The target is a type II toxin-antitoxin system RelE/ParE family toxin from Actinomycetes.

Target sequence: MSYQVEFTSAAAKQIRKLQRPVRERLLDAIEDLQDDPRPHGARKLVGEAIAWRIRVGDYRVIYEVVDESLVVTVIRAAHRREVYR

Starting nanobody, numbered sequentially along its chain: QLQLVESGGGLVQAGGSLRLSCTASGSTDGMGWFRQGPGKEREFVAYIIIDGDRTYYADSVKGRFTISRDNAKNTLYLQMNSLKSEDTAVYYCAAIDDDYDDGKDVWGKGTRVTVSS

Predicted starting complex, target first:
């Protein structure tokens, strides 16, 4: 059973700005969510929100999972220190 | 370690308004508010994904509470309108500390809100 991956405008913009090797690694990890949207190492964000977080090197990908429609929506992809460099 | 400092709690009449603030000392992917009323378990109130255009609310507060963030100040807000006695609780700011590889749940010390009739 395979999930469809979608990107918000914000996430798509964030990913397009990445250097190619980093972008390719993030997209590979995001593609794997199609087969397993809750892989080892994924965690829910604080509380019972439906958003999930995975780590790819120094980058973090935040996404939603809607099992009823088999959709993964990538909301944010960013370097862990970008706000406070 | 990421630190969260809440402020803005107090005593307010039912039907009134109050604004909570939470300042974070470091980067995070998301921040939110939780609350614990007398004799109750801690419950979700609202959450925002940083730079992700997503907010989430508990059904009990939709339409009355608004979560927002000032990115320049690294400060989270909760505007609470039309307060009811059941909103009486200690309100906690929560976030994921991005400096840890796996992320770490970080909680503030809480700020007390009391809604009187």
């Amino acid at each position: 059973m395979s999930y469809q991956v979608e990107f918000t405008s914000a996430a798509a913009k964030q990913i397009r700005k990445l250097q190619r090797p980093v972008r390719e690694r993030l997209l590979d990890a995001i593609e794997d969510l199609q087969d397993d949207p809750r892989p080892h190492g994924a965690r829910k964000l604080v509380g019972e929100a439906i958003a999930w977080r995975i780590r790819v090197g120094d980058y973090r990908v935040i996404y939603e999972v809607v099992d009823e429609s088999l959709v993964v929506t990538v909301i944010r992809a960013a370097h862990r220190r970008e706000v406070y460099r | 370690q990421l630190q969260l400092v809440e402020s803005g709690g107090g005593l307010v009449q039912a039907g009134g308004s109050l604004r909570l603030s939470c300042t974070a000392s470091g980067s995070t992917d998301g921040m939110g508010w939780f609350r614990q009323g007398p004799g109750k378990e801690r419950e979700f109130v609202a959450y925002i994904i940083i730079d992700g255009d997503r907010t989430y609310y508990a059904d009990s507060v939709k339409g009355r509470f608004t979560i927002s963030r000032d990115n320049a100040k690294n400060t989270l807000y909760l505007q609470m309108n039309s307060l009811k006695s059941e909103d009486t609780a200690v309100y906690y700011c929560a976030a994921i500390d991005d400096d840890y590889d796996d992320g770490k749940d970080v909680w503030g010390k809480g700020t007390r809100v009391t809604v009187s009739s």

All structures and outcomes here were computed rather than measured, each effect reflecting how a model rated the predicted interface.

## Mutant 1: Asp105Phe

Asp105Phe, late in the binder's third complementarity-determining region (CDR3), was predicted to be beneficial. The aspartate had formed a salt bridge with target Arg43, whereas the phenylalanine lay against target Val46, so covering that nonpolar side chain may explain the gain. Elsewhere, binder Asp99 gained a salt bridge to target Arg81, while those to target Arg76 were lost. The edit was carried forward.

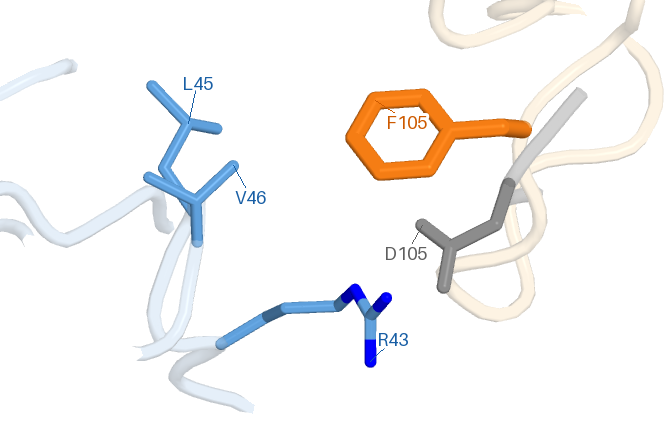
Asp105Phe, with the old side chain in gray, the new one in orange, and target Arg43, Leu45 and Val46 in blue. Here and below, any dashes link polar atoms that lie close in one sampled model; the text follows the consensus of the predictions, so the two can differ.

## Mutant 2: Tyr56Met

Tyr56Met, on the strand leaving CDR2, gave a far poorer predicted binder than the best design so far. The tyrosine had rested against target Ala49, Ala51 and Glu64 and hydrogen-bonded to the glutamate. Methionine has neither a flat ring nor a hydroxyl, and the mutant could not be placed reliably on the target.

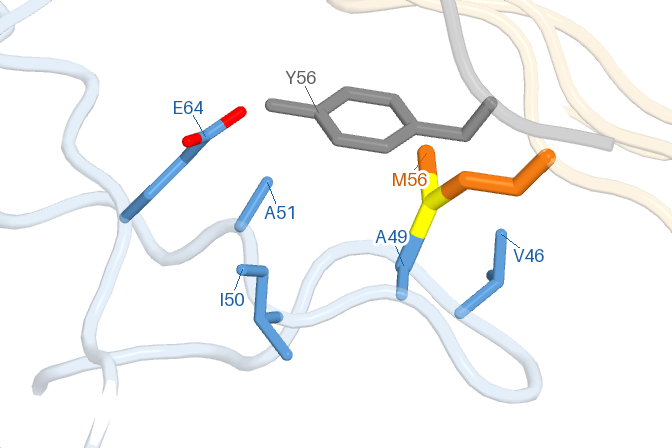
Tyr56Met with target Val46, Ala49, Ala51 and Glu64.

## Mutant 3: Asp29Tyr

With Asp29Tyr in CDR1, the modelled interaction became much weaker. The aspartate had paired with target Arg53 and touched target Ile62 and Arg76. Tyrosine lay against target Arg60 and Ile62 but could not supply the salt bridge. A bulky neutral ring seemed ill suited to this cluster of positive charges.

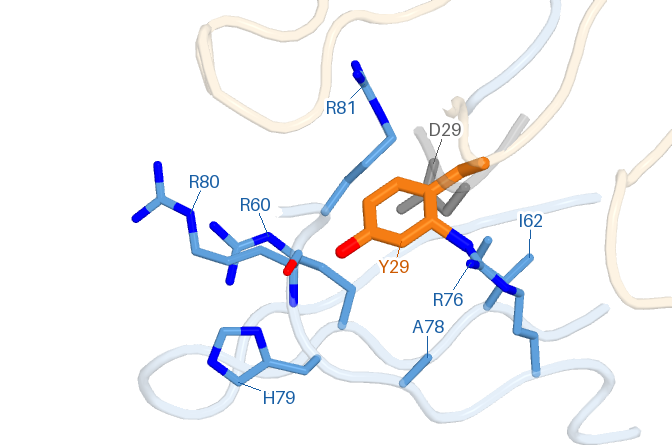
Asp29Tyr among target Arg60, Ile62, Arg76 and Arg80.

## Mutant 4: Asp98Glu

The CDR3 edit Asp98Glu was predicted to be neutral and was not kept. The longer side chain still touched target Arg80, but its salt bridge moved from target Arg53 to Arg76. One ion pair apparently served about as well as the other.

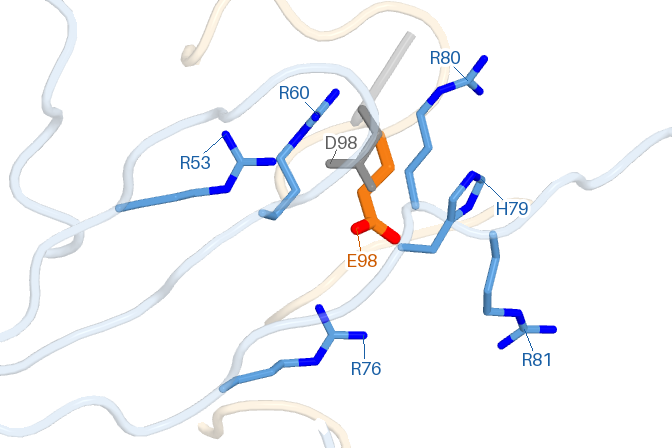
Asp98Glu with target Arg53, Arg60, Arg76 and Arg80.

## Mutant 5: Asp29Glu and Asp51Ile

Together, Asp29Glu and the CDR2 edit Asp51Ile were expected to reduce affinity sharply. The first lengthened the partner of target Arg53, and the second put a branched, nonpolar side chain on a residue that had made a backbone hydrogen bond with target Gln14. No dependable complex emerged, and the effects of the two edits could not be separated.

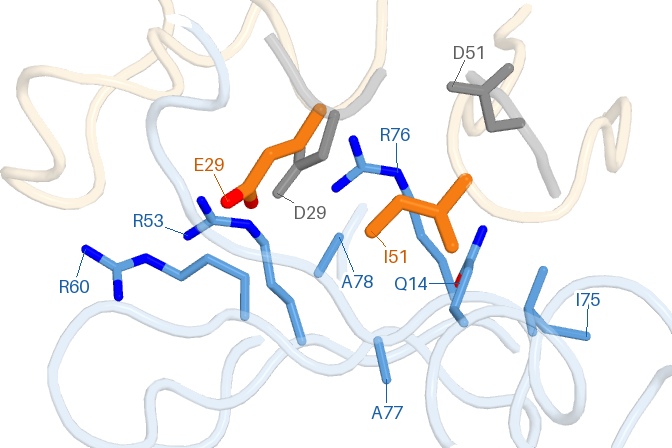
Asp29Glu and Asp51Ile laid onto the earlier design's pose, with target Gln14, Arg53, Arg60 and Arg76.

## Mutant 6: Asp51Ser and Tyr56Phe

The mutant carrying Asp51Ser and Tyr56Phe was far less likely to bind, by the model, and its position on the target was uncertain. Phenylalanine kept the ring but lacked the hydroxyl that had bonded to target Glu64. That loss was a plausible cause, although the serine could also have contributed.

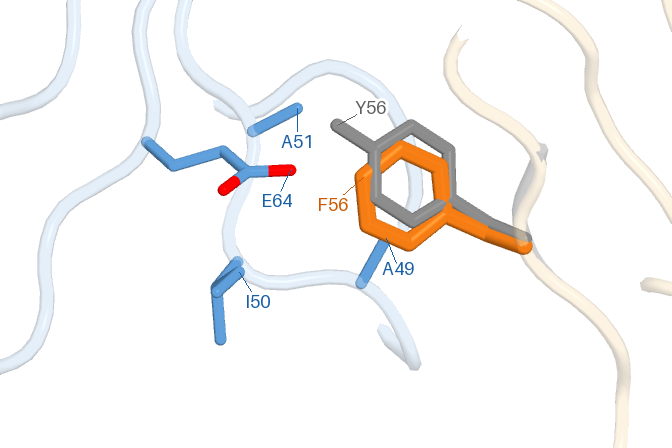
Tyr56Phe laid onto the earlier design's pose, beside target Ala49, Ala51 and Glu64.

## Mutant 7: Tyr56Lys

Tyr56Lys was predicted to be strongly deleterious. Lysine could in principle pair with target Glu64, yet the model found no convincing bound arrangement. A complementary charge apparently could not replace a ring that both covered the target's Ala49 and Ala51 and presented a hydroxyl.

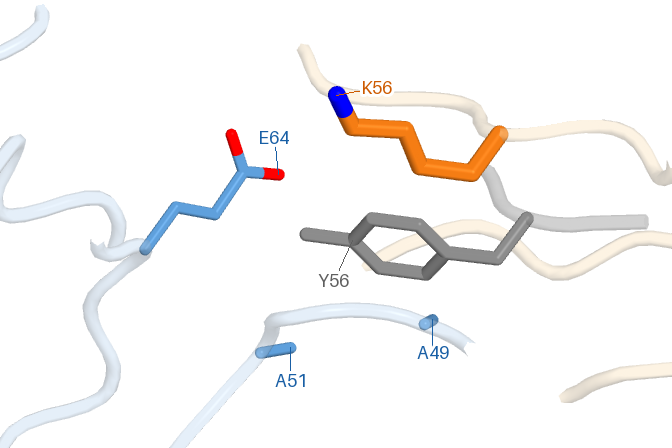
Tyr56Lys near target Ala49, Ala51 and Glu64.

## Mutant 8: Asp101Arg

Asp101Arg, in CDR3, weakened the modelled interaction. The aspartate had formed salt bridges with target Arg53 and Arg60 while resting against target Arg55. Arginine retained only the backbone hydrogen bond to target Arg55, consistent with a need for negative charge among these basic residues.

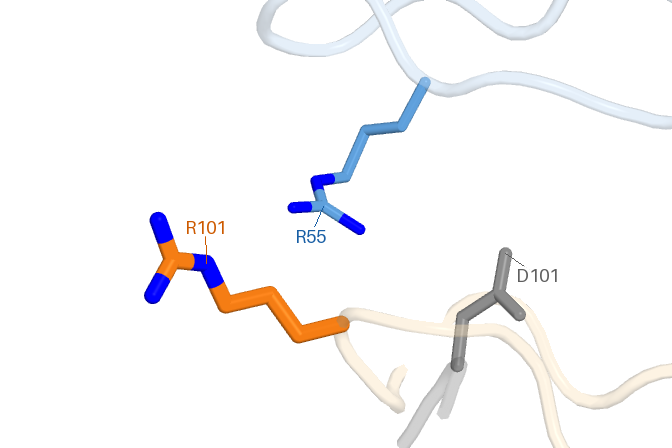
Asp101Arg and target Arg55, with the old binder laid onto the new pose.

## Mutant 9: Asp101Glu

Asp101Glu was also expected to reduce affinity. Although the charge was conserved, the salt bridges to target Arg53 and Arg60 disappeared, again leaving just the backbone bond to target Arg55. Charge alone was therefore insufficient, and the shorter aspartate probably held its carboxylate at a more suitable distance.

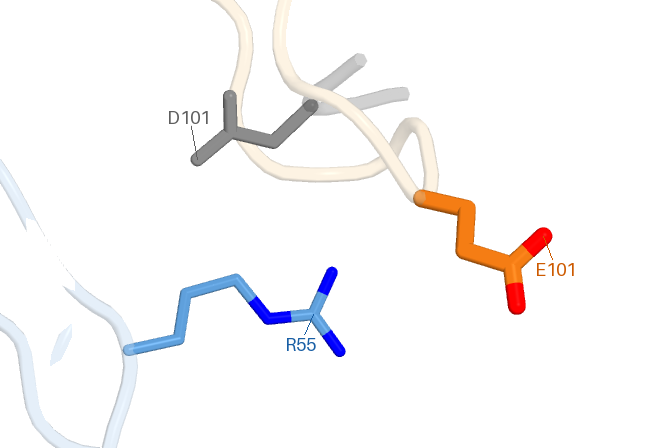
Asp101Glu beside target Arg55, with the old binder laid onto the new pose.

## Mutant 10: Gly103Ala

The CDR3 edit Gly103Ala produced a much poorer predicted binder. Glycine had made a backbone hydrogen bond to target Arg43, whereas alanine had no lasting contact. Binder Tyr56 and Ile96 also lost their packing against target Glu64 and Arg53, respectively, suggesting a disturbance that spread beyond the added methyl group.

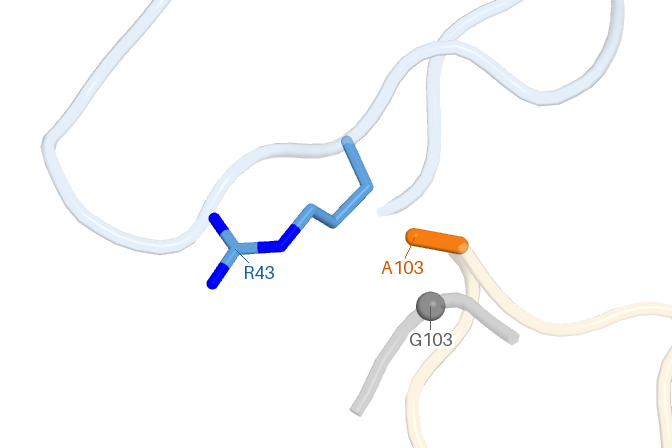
Gly103Ala next to target Arg43.

## Mutant 11: Ile96Glu

A large loss of affinity was predicted for Ile96Glu, near the start of CDR3. Isoleucine had leaned against target Arg53, and glutamate formed a salt bridge with it instead. Further salt bridges appeared elsewhere, while binder Gly103 lost its bond to target Arg43. The new ion pairs may not have repaid the lost packing and the cost of removing water from a carboxylate.

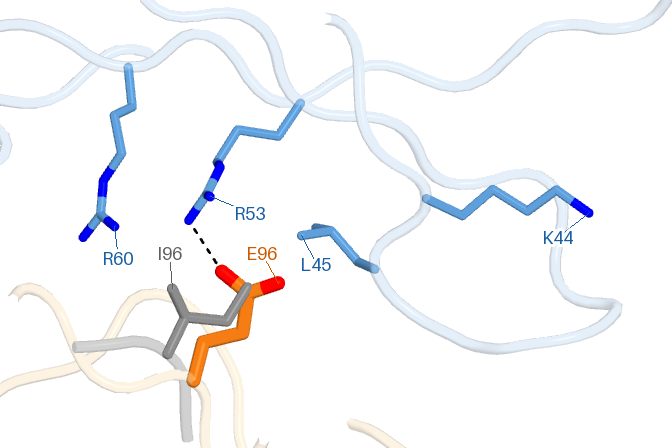
Ile96Glu with target Lys44, Leu45, Arg53 and Arg60.

## Mutant 12: Asp98Ser and Asp101Pro

Combining Asp98Ser with Asp101Pro made the modelled interaction far weaker. Hydrogen bonds involving the backbone linked the serine to target Arg60 and Arg80, and the proline to target Arg53 and Arg55, but both aspartates' salt bridges were gone. The result agreed with the earlier sensitivity of binder Asp101, though neither edit was tested alone.

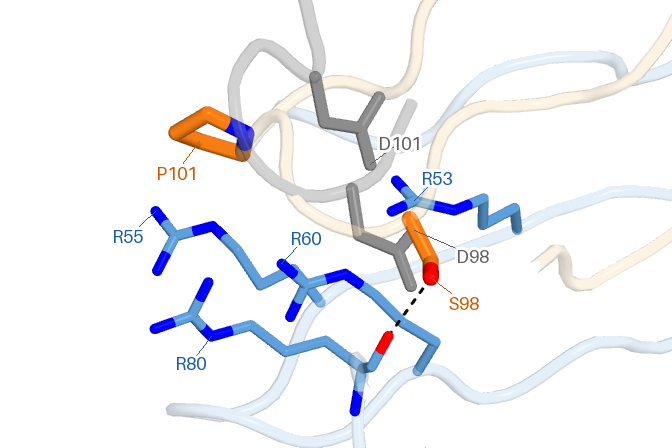
Asp98Ser and Asp101Pro among target Arg53, Arg55, Arg60 and Arg80.

## Mutant 13: Gly52Phe and Gly103Ala

Gly52Phe in CDR2, paired with Gly103Ala, was predicted to be highly deleterious. Binder Gly52 had only grazed target Ile75, and binder Gly103 had bonded to target Arg43. The mutant had no trustworthy placement. Since Gly103Ala had fared very poorly alone, little could be concluded about the phenylalanine.

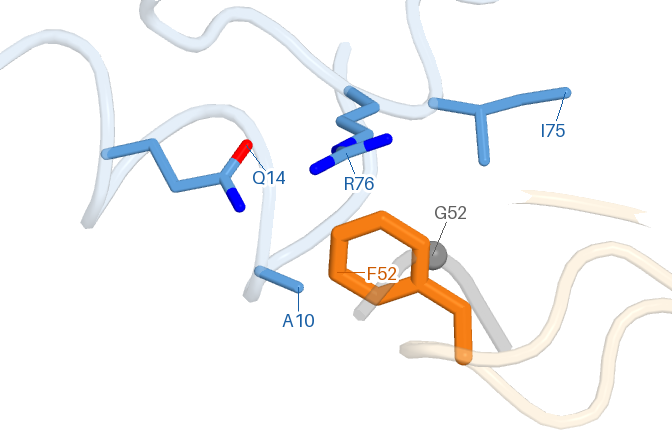
Gly52Phe with target Ala10, Gln14, Ile75 and Arg76.

## Mutant 14: Gly103Asp

Gly103Asp left predicted affinity essentially unchanged and was not adopted. The backbone bond to target Arg43 gave way to a glancing contact, and binder Asp99 and Asp101 lost salt bridges to target Arg81 and Arg53, respectively. Glycine was thus not indispensable here, but the contacts did not explain why aspartate was tolerated when alanine was not.

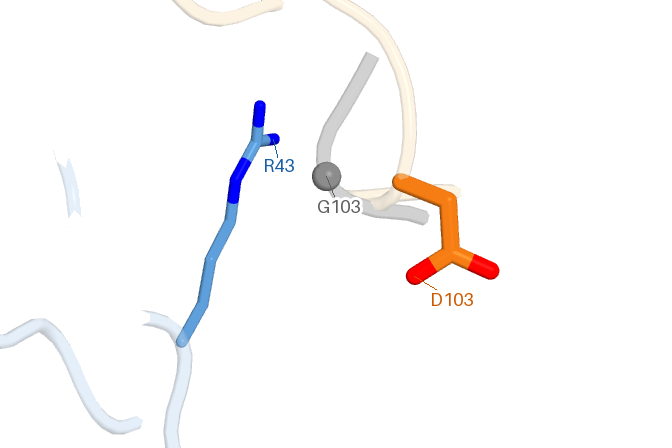
Gly103Asp next to target Arg43.

## Mutant 15: Tyr56Leu

Tyr56Leu made binding much less likely, by the model, and yielded no reliable complex. Leucine is hydrophobic, but it could offer neither a flat face to target Ala49 and Ala51 nor a side-chain hydrogen bond to target Glu64. As with methionine, nonpolar bulk seemed insufficient.

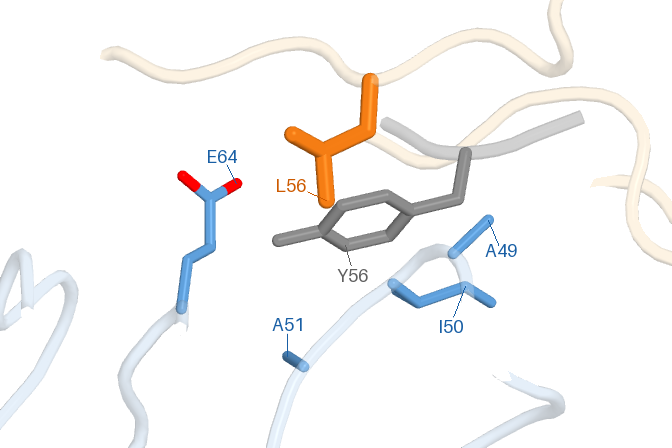
Tyr56Leu with target Ala49, Ile50, Ala51 and Glu64.

## Mutant 16: Ile49Met

Ile49Met, at the start of CDR2, was expected to reduce affinity greatly. The isoleucine had nestled against target Ile62, Ile75 and Arg76, while the mutant's binding mode was unresolved. This largely nonpolar patch may prefer a compact, branched side chain to a longer, flexible one.

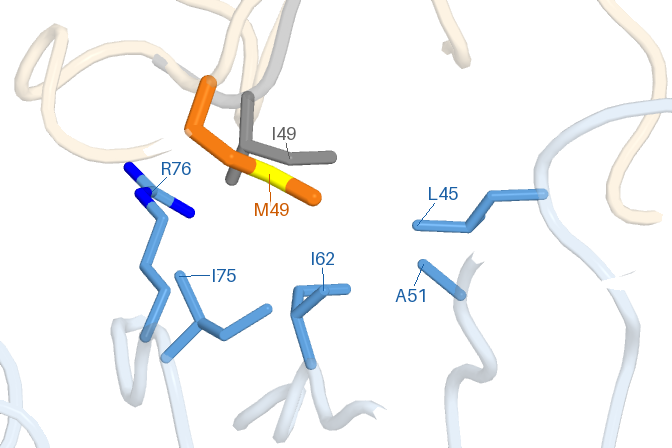
Ile49Met among target Leu45, Ile62, Ile75 and Arg76.

## Mutant 17: Thr55Arg and Asp98Gly

Thr55Arg, at the end of CDR2, and Asp98Gly together gave a better predicted binder than the best design so far. Binder residue 55 made no persistent target contact before or after. Binder residue 98 gave up its salt bridge to target Arg53, but it and Asp99 gained backbone hydrogen bonds to target Arg80. Glycine may have let the loop settle closer, although neither edit could be credited separately. Both were carried forward.

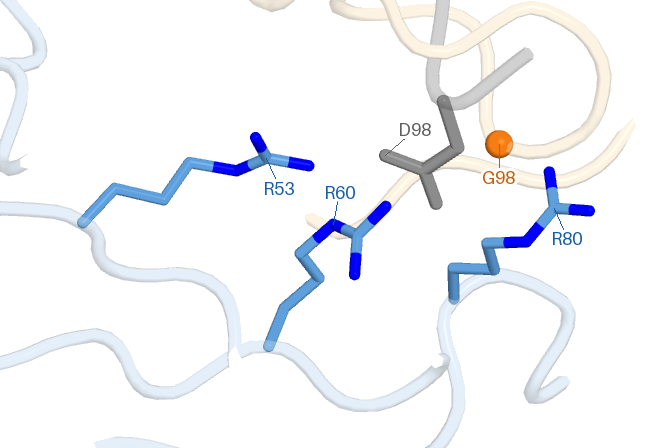
Asp98Gly with target Arg53, Arg60 and Arg80.

## Mutant 18: Asp51Gly

Asp51Gly was expected to enhance affinity further and was kept. Glycine preserved the backbone hydrogen bond to target Gln14 while giving up the side chain's contacts with target Gln14 and Tyr84. Those losses did not explain the gain. Greater backbone freedom may have helped, as may removing a charge earlier seen near target Glu82. Isoleucine and serine had also removed that charge, but only alongside other edits.

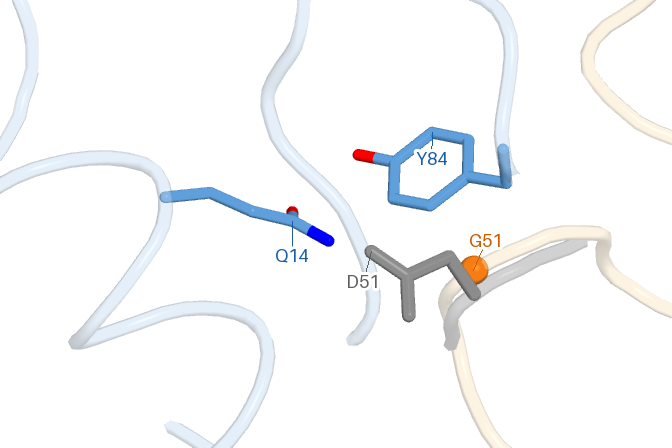
Asp51Gly beside target Gln14 and Tyr84.

## What the predictions favor

The best design overall combined Asp51Gly, Thr55Arg, Asp98Gly and Asp105Phe. It was a far better predicted binder than the starting nanobody, and its interface was modelled with confidence.

Final sequence: QLQLVESGGGLVQAGGSLRLSCTASGSTDGMGWFRQGPGKEREFVAYIIIGGDRRYYADSVKGRFTISRDNAKNTLYLQMNSLKSEDTAVYYCAAIDGDYDDGKFVWGKGTRVTVSS

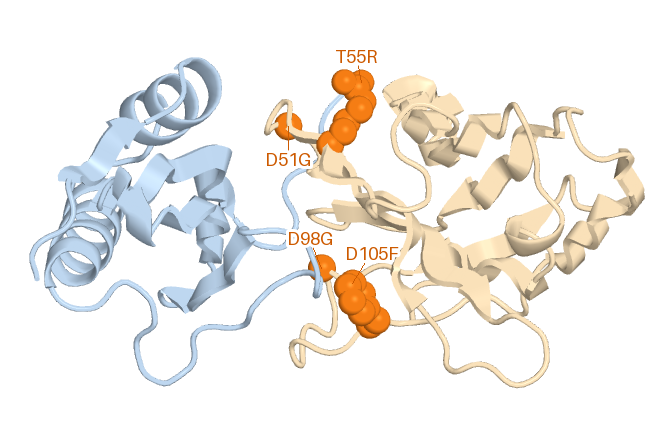
The whole final complex, with the target in pale blue, the binder in pale orange and the side chains that differ from the start as orange spheres.

The predictions favored short, well-placed acids facing the target's arginines: binder Asp29 against target Arg53, and binder Asp101 against target Arg53, Arg55 and Arg60. They also favored shaped packing, with binder Ile49 on target Ile62 and Ile75, binder Ile96 along target Arg53, and binder Tyr56 covering target Ala49 and Ala51 while bonding to target Glu64.

Glycine suited binder positions 51 and 98, where the backbone reached target Gln14 and Arg80, though the latter glycine was assessed only with Thr55Arg. Binder position 103 accepted glycine or aspartate. Phenylalanine was preferred to aspartate at 105, although its contact with target Val46 was not evident in the final complex.

The changes to avoid, by the model, were replacing binder Tyr56 or Asp101, or introducing tyrosine at 29, methionine at 49, glutamate at 96 or alanine at 103. Even on this arginine-rich surface, the position and shape of a side chain appeared to matter more than added negative charge.